The surface this nanobody covers is a patch of strands, rich in isoleucine, bordered by a short acidic stretch of helix and a loop carrying two aromatic side chains. It belongs to a Rieske domain-containing protein from Bacteroidota.

Target sequence: MILSKEYNWHWLAKSKEEIDFGKYDIIQIGIAEKIICLAKFKDGLYAYQALCPHAGAKMVMGYIDAQGNAVCPLHRFKFALKNGYNVTGEGYNMKIYPIQINDEGVFVGFRG

Starting nanobody: QVQLQESGGGLVQAGGSLRLSCAASGRGFSNFAMGWFRQAPGKEREFVAAISWNGGTTNYADSVKGRFTISRDNAKNTVYLQMNSLKPEDTAVYYCAASISVDVERRAQYWGQGTQVTVSS

Computed backbone of the complex, before any changes:
Amino acid sequence: MILSKEYNWHWLAKSKEEIDFGKYDIIQIGIAEKIICLAKFKDGLYAYQALCPHAGAKMVMGYIDAQGNAVCPLHRFKFALKNGYNVTGEGYNMKIYPIQINDEGVFVGFRG
Amino acid sequence: QVQLQESGGGLVQAGGSLRLSCAASGRGFSNFAMGWFRQAPGKEREFVAAISWNGGTTNYADSVKGRFTISRDNAKNTVYLQMNSLKPEDTAVYYCAASISVDVERRAQYWGQGTQVTVSS
């Protein structure tokens, strides 16, 4: 297992196939002292802050668009899943958390 | 892999009490929301109670509020269901469930094998 040392890594599942999204693309998970969103897009798995950085709307109530952006349910601000940048230009960035997948499982990293 | 095992079921008189335990083995218990469900013969499985990964939030089906209490001990990888003022309508197989999702009621990933609770009138 080769995980970056700049993060505290938390195990989520044995594999990404064990994660039950049901018929949705986004779920909320509780881990350590945080609630975060976990989203699927194409073959990728992404983690990000639970509340929209603009007005605190629950991002889980939004959606993932065809370009791989998380869309806030309240004001439709868009944030790229890969880096959290605000692609609609309102000046708010979304915090993302790295995902690593290896032989030991699926992990999310928080800076310590 | 996550495995869940219920215990503490049995026969009890109406008005009595029973405490169910669910022991988890495997990785990640402290990150799971945990829940209890039940299924009576001929009925669909129904939600009973849930507790957040850190124990900070609980919720209950209306039919058990005030009578049942869910709790957890993350050091022992165990979740409990204290059942008081039992009624014959509580007779069912009780299942423990786990999910990394905060919504274990709708997103349960792992299930125990169940323990029978029978409440005699």
């Amino acid at each position: 297992m080769i995980l970056s040392k700049e993060y505290n890594w938390h195990w989520l599942a044995k594999s990404k196939e064990e994660i039950d999204f049901g018929k949705y693309d986004i779920i909320q998970i509780g881990i350590a002292e945080k609630i975060i969103c976990l989203a699927k897009f194409k073959d990728g798995l992404y983690a990000y802050q639970a509340l929209c950085p603009h007005a605190g709307a629950k991002m889980v109530m939004g959606y993932i668009d065809a370009q791989g952006n998380a869309v806030c349910p309240l004001h439709r601000f868009k944030f790229a899943l890969k880096n959290g940048y605000n692609v609609t230009g309102e000046g708010y960035n979304m915090k993302i958390y790295p995902i690593q997948i290896n032989d030991e499982g699926v992990f999310v990293g928080f800076r310590g | 892999q996550v495995q869940l095992q219920e215990s503490g079921g049995g026969l009890v008189q109406a008005g009595g009490s029973l405490r169910l335990s669910c022991a988890a083995s495997g990785r990640g218990f402290s990150n799971f929301a945990m829940g209890w469900f039940r299924q009576a013969p001929g009925k669909e499985r129904e939600f009973v109670a849930a507790i957040s990964w850190n124990g900070g939030t609980t919720n209950y089906a209306d039919s058990v509020k005030g009578r049942f209490t869910i709790s957890r001990d993350n050091a022992k990888n165990t979740v409990y269901l204290q059942m008081n003022s039992l009624k014959p309508e509580d007779t069912a197989v009780y299942y423990c469930a786990a999910s990394i999702s905060v919504d274990v009621e709708r997103r349960a990933q792992y299930w125990g094998q169940g323990t029978q609770v029978t409440v005699s009138s």

All structures and binding effects here come from computation, with nothing measured at the bench. Residues are numbered sequentially along each chain, without an antibody numbering scheme. Each variant is built from, and compared with, the best design so far, called the parent sequence.

Binder R107, in CDR3, lies against target loop residues D20, F21 and Y24. Is the R107W variant predicted to bind more tightly than the parent sequence? No; predicted binding is weaker. Tryptophan keeps only Y24, while binder I100 trades target I19 for L12. The rigid ring probably follows this loop less well than a flexible chain.

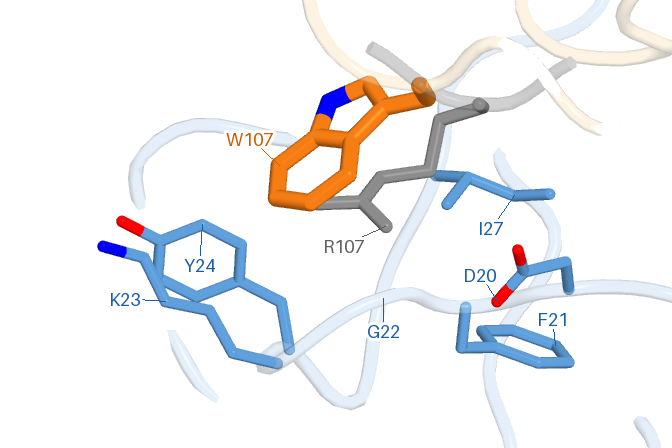
R107W beside target D20, F21 and Y24, with the old side chain gray, the new one orange and target residues blue. Throughout, dashed lines are the polar contacts of just the one model drawn; a bond that most other predictions lack is treated as absent in the text.

Binder S101, also in CDR3, hydrogen-bonds to the backbone of target Q28. Is S101L predicted to strengthen or weaken binding? To weaken it greatly. The nanobody can no longer be placed with confidence, perhaps because leucine is too bulky so close to the strand and has no side-chain hydrogen bond to offer.

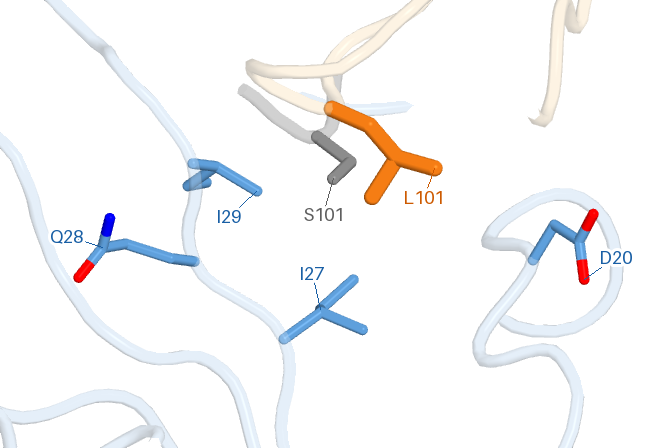
S101L beside target I27, Q28 and I29.

In CDR1, binder N31 hydrogen-bonds to the backbone of target W11 and touches target I31. Binder I100 rests on target I19 and I29, next to the bond from S101 to Q28. What do N31T, I100L and S101G do together? They sharply reduce predicted binding. No reliable complex emerges, and the blame cannot be divided among the three.

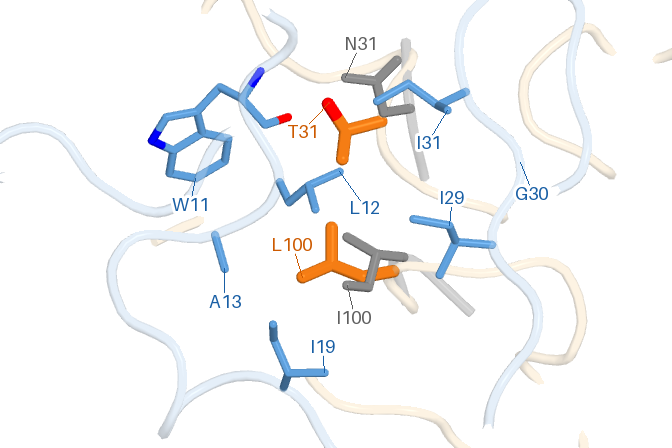
I100L and N31T, overlaid on the parent pose, near target W11, I19, I29 and I31.

S101D puts an acid in place of the binder serine that bonds to target Q28. Is modelled binding tighter, looser or the same? About the same, so the parent sequence stays. Aspartate keeps the backbone bond, suggesting that a short polar residue fits here, although contacts with target E18, I19 and I31 drop away elsewhere.

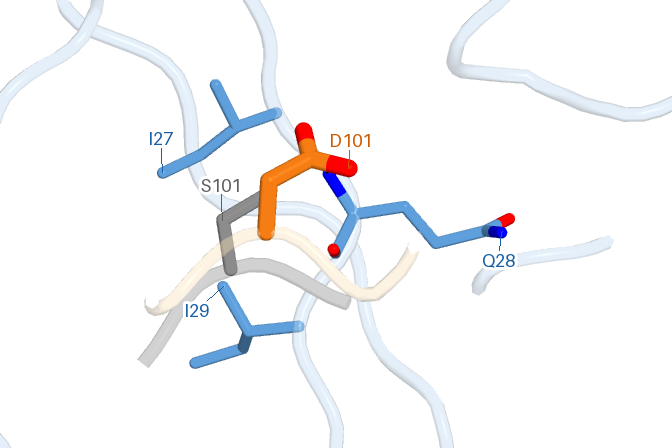
S101D beside target I27, Q28 and I29.

Binder S101 and Q109 hydrogen-bond to the target backbone at Q28 and E18, respectively. Does S101E with Q109E tighten predicted binding? No, it is far weaker, and the binder's position becomes uncertain. Added negative charge near target E18 and D20 may be repelled, though neither substitution is tested alone.

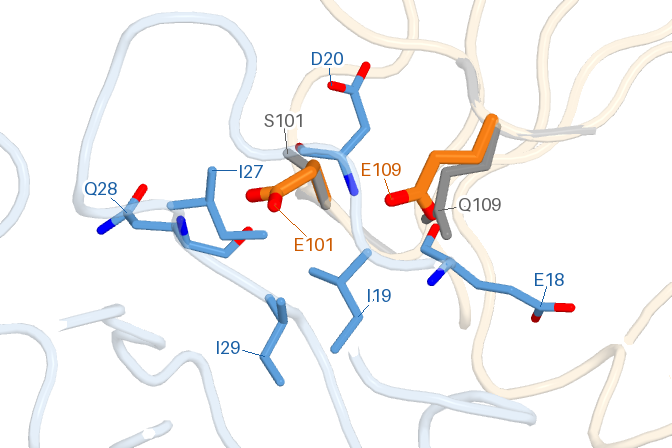
S101E and Q109E, overlaid on the parent pose, near target E18, D20 and Q28.

Binder V102 makes a backbone-to-backbone hydrogen bond with target Q28 and nestles against Q28 and I29. Should we expect V102A to strengthen or weaken binding? The prediction is much weaker binding, with no dependable placement. Alanine has the same backbone groups, so the pairing probably needs support from a larger side chain.

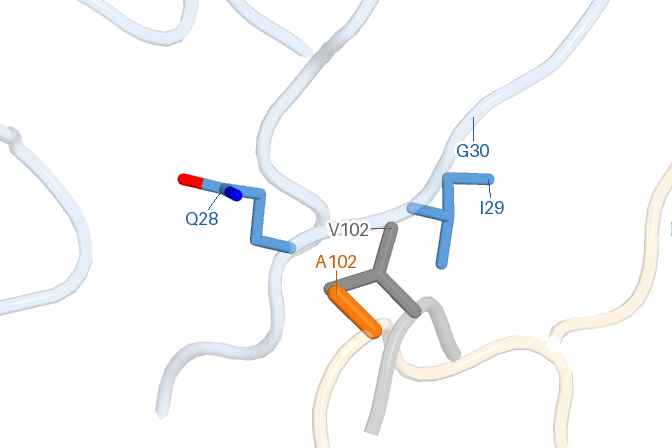
V102A beside target Q28, I29 and G30.

R107E reverses the charge of the binder residue lying on target D20, F21 and Y24. What is the consequence? Greatly reduced binding in the prediction, which settles on no clear arrangement. Repulsion between the new glutamate and target D20 is a plausible cause.

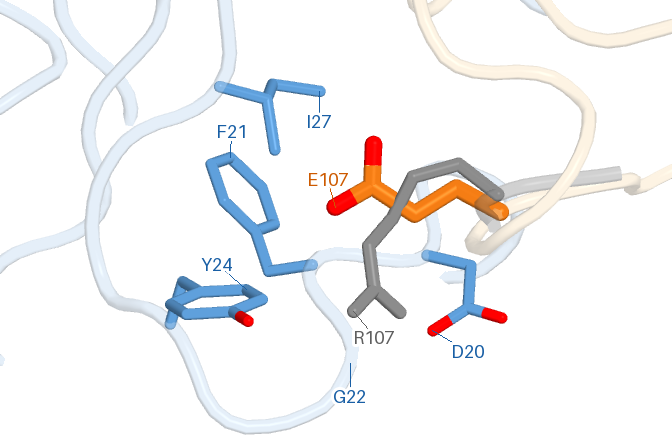
R107E beside target D20, F21 and Y24.

V102Q alters the binder residue on target Q28 and I29, and Q109R alters the one bonded to the backbone of target E18. Is the pair's computed binding tighter, looser or the same? Tighter, and this variant becomes the parent sequence. Q102 keeps the backbone pairing and extends its packing to target G30. R109 keeps its hydrogen bond and adds a salt bridge with E18. Binder S101 also gains target I27, while N31 loses target I31. Longer reach and complementary charge could both contribute.

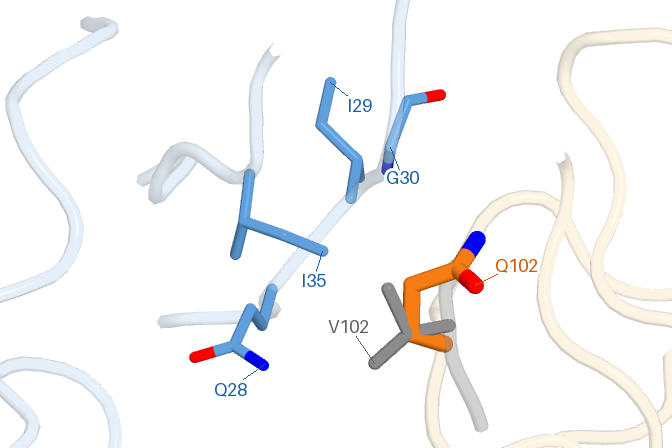
V102Q beside target Q28, I29, G30 and I35.

Binder N31 now holds only the backbone of target W11. Is the N31S variant predicted to bind more tightly? No; predicted binding is far weaker. Serine loses that bond and just grazes target G30 and I31, so it seems too short to engage this spot. A new bond from binder R107 to the backbone of target F21 does not compensate.

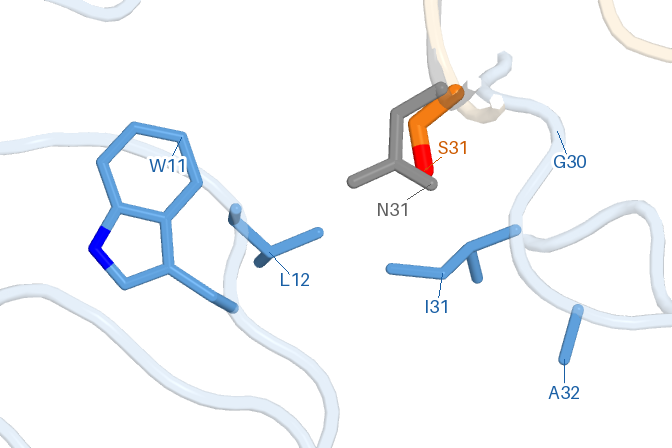
N31S beside target W11, G30 and I31.

Binder G28 only brushes target W11, while binder Y110 hydrogen-bonds to target E18. Are G28D and Y110H together predicted to strengthen or weaken binding? To weaken it severely, leaving no trustworthy pose. Histidine may fall short of E18, or CDR1 may need the flexibility of glycine; this variant cannot tell us which.

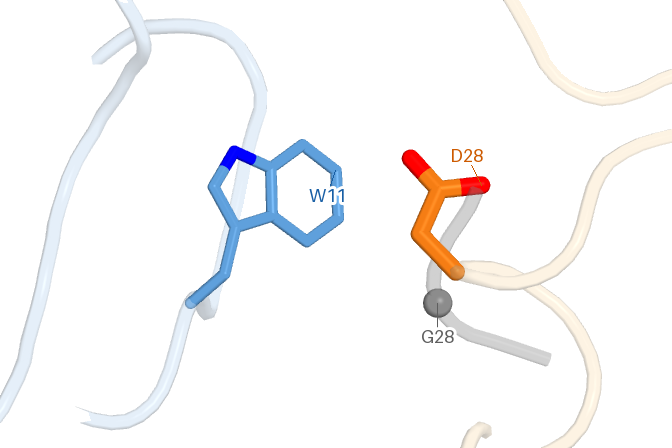
G28D, overlaid on the parent pose, near target W11.

In the parent sequence, binder R27 leans on target W11, N31 bonds to the backbone of that same residue, and R107 rests on target Y24. What follows from combining R27V, N31H and R107I? Enhanced predicted binding, and all three substitutions carry forward. V27 still touches W11. H31 keeps the backbone bond and adds packing against target W11, L12 and I31. I107 covers target D20, F21, G22 and Y24, and binder R106 now meets Y24 too. Fuller packing is the likely benefit, though this variant alone cannot assign the credit.

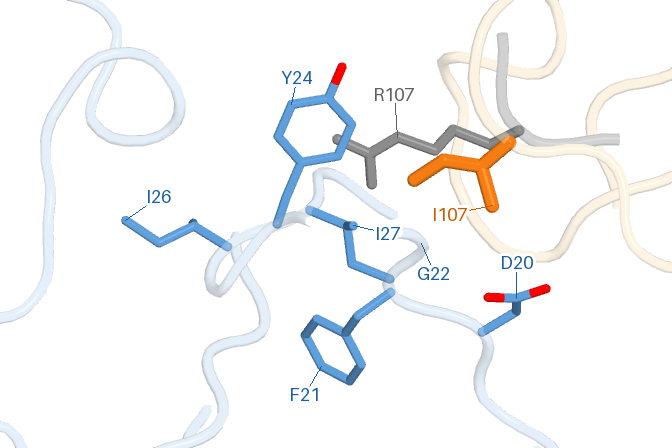
R107I beside target D20, F21, G22 and Y24.

Binder W53, in CDR2, sits on target G30, K34 and I35. Binder S101 touches target I27, and R109 pairs with target E18 while contacting D20. Do W53F, S101H and R109N leave modelled binding tighter, looser or the same? Far looser, with no convincing docked structure. A smaller ring, crowding at the strand and a lost positive charge are all possible causes.

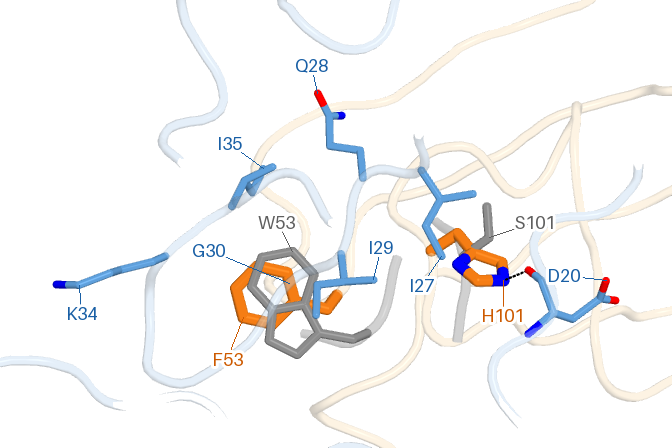
W53F and S101H near target I27, Q28, G30, K34 and I35.

Binder R106 lies against target Y24, and R109 forms the salt bridge to target E18. Does R106S with R109K give tighter predicted binding? No, it is weaker. Lysine retains the bridge and the D20 contact and bonds to E18's backbone, but serine hardly reaches Y24. Binder H31 and I100 also lose target L12 and I19, respectively. Since the charge pair survives, thinner packing may be the cost.

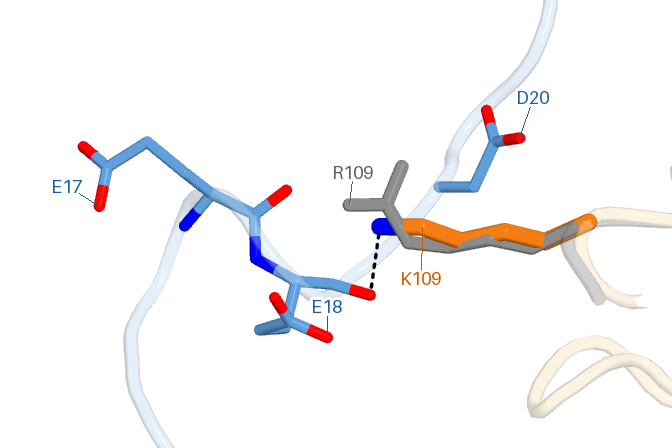
R109K beside target E17, E18 and D20.

Binder I107 spans target D20, F21, G22 and Y24. Is I107L predicted to strengthen or weaken binding? To weaken it. Leucine holds only Y24, while binder R106 loses Y24 and R109 loses D20. The two side chains are hydrophobic isomers, so shape probably matters: isoleucine branches closer to the backbone, which appears to suit this loop.

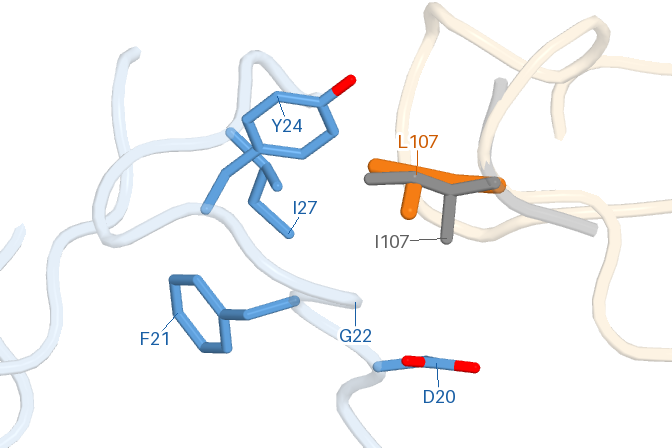
I107L beside target D20, F21, G22 and Y24.

Binder H31 bonds to the backbone of target W11 and contacts target W11, L12 and I31. What comes of reverting it with H31N? Essentially unaltered predicted binding, so histidine stays. Asparagine keeps the hydrogen bond without the packing, which suggests that the ring's extra contacts add little when that bond is present.

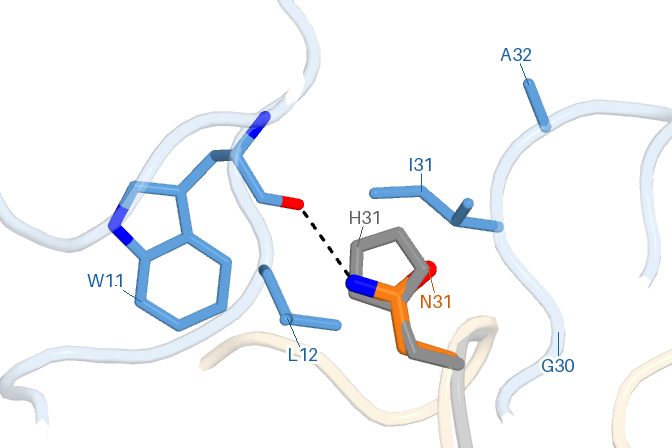
H31N beside target W11, L12 and I31.

Binder V27 touches target W11, and V27R restores the starting residue. Is computed binding tighter, looser or the same? Tighter, making this the new parent sequence. Arginine touches the same tryptophan, so the contacts do not explain the gain, though a cation–π interaction is conceivable. Taken together, the reversions at 27 and 31 point to R107I as the likely source of the earlier triple variant's advantage.

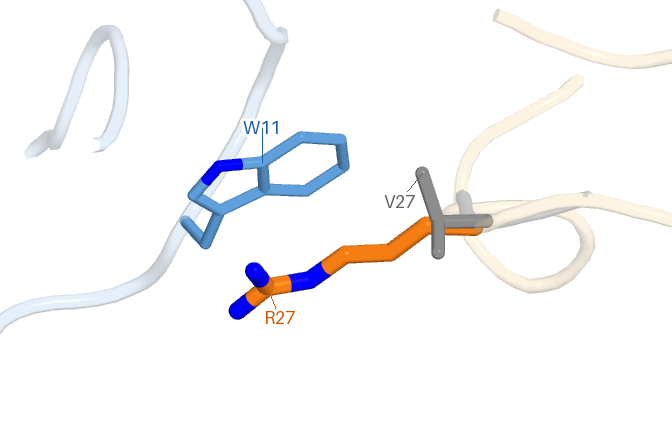
V27R beside target W11.

Binder S101 sits against target I27, and I107 against target D20, F21, G22 and Y24. Is the variant with S101M and I107L expected to bind more tightly? No; predicted binding is far weaker, and the complex is poorly defined. I107L alone carried a smaller penalty, so methionine probably adds crowding at the strand.

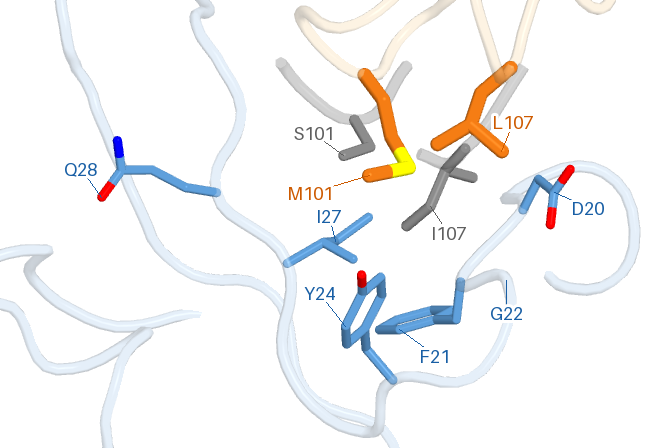
S101M and I107L near target D20, F21, Y24, I27 and Q28.

In the current parent sequence, binder H31 rests against target W11, L12 and I31. Is H31I predicted to strengthen or weaken binding? Neither; predicted binding stays about the same, and histidine is kept. The new isoleucine contacts target L12 and I31 but not W11, and binder I100 loses target I19. Hydrophobic packing can apparently stand in for a hydrogen bond here.

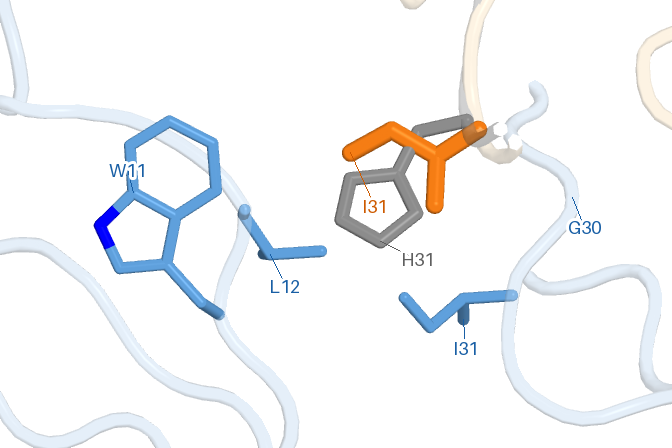
H31I beside target W11, L12 and I31.

The best design overall carries N31H, V102Q, R107I and Q109R. It is predicted to bind far better than the starting nanobody, and its interface is modelled with confidence.

Final nanobody: QVQLQESGGGLVQAGGSLRLSCAASGRGFSHFAMGWFRQAPGKEREFVAAISWNGGTTNYADSVKGRFTISRDNAKNTVYLQMNSLKPEDTAVYYCAASISQDVERIARYWGQGTQVTVSS

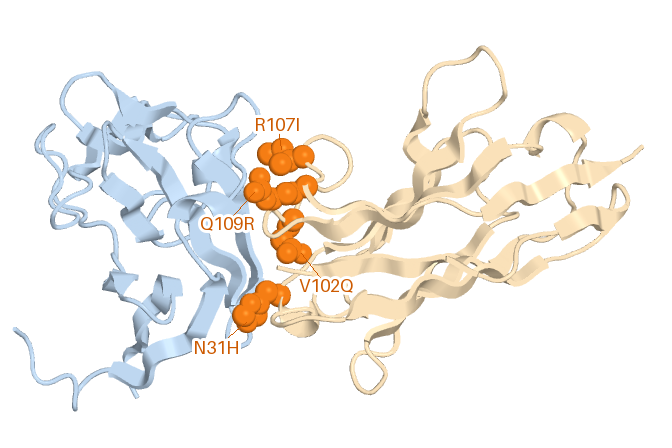
The final complex, with the target pale blue, the binder pale orange and side chains that differ from the start as orange spheres.

The predictions favor a binder whose CDR3 lies along the target strand at I27 to I29 and reaches the neighboring loop and helix. Binder position 102 pairs its backbone with target Q28 and needs more side chain than alanine, such as valine or glutamine. Position 101 does best small and polar, as serine or aspartate. Isoleucine is favored at 107, against the target loop from D20 to Y24, and arginine at 109 and tyrosine at 110 together engage target E18.

In CDR1, arginine is preferred to valine at 27, beside target W11. Position 31 accepts asparagine, histidine or isoleucine, each offering a hydrogen bond or solid packing. Binder W53 and I100 cover hydrophobic parts of the strands, though neither is tested alone. The predictions argue against bulky residues at 101, serine at 31, and tryptophan or leucine at 107, and against acidic residues at 107 and probably 109, where the target is already negatively charged.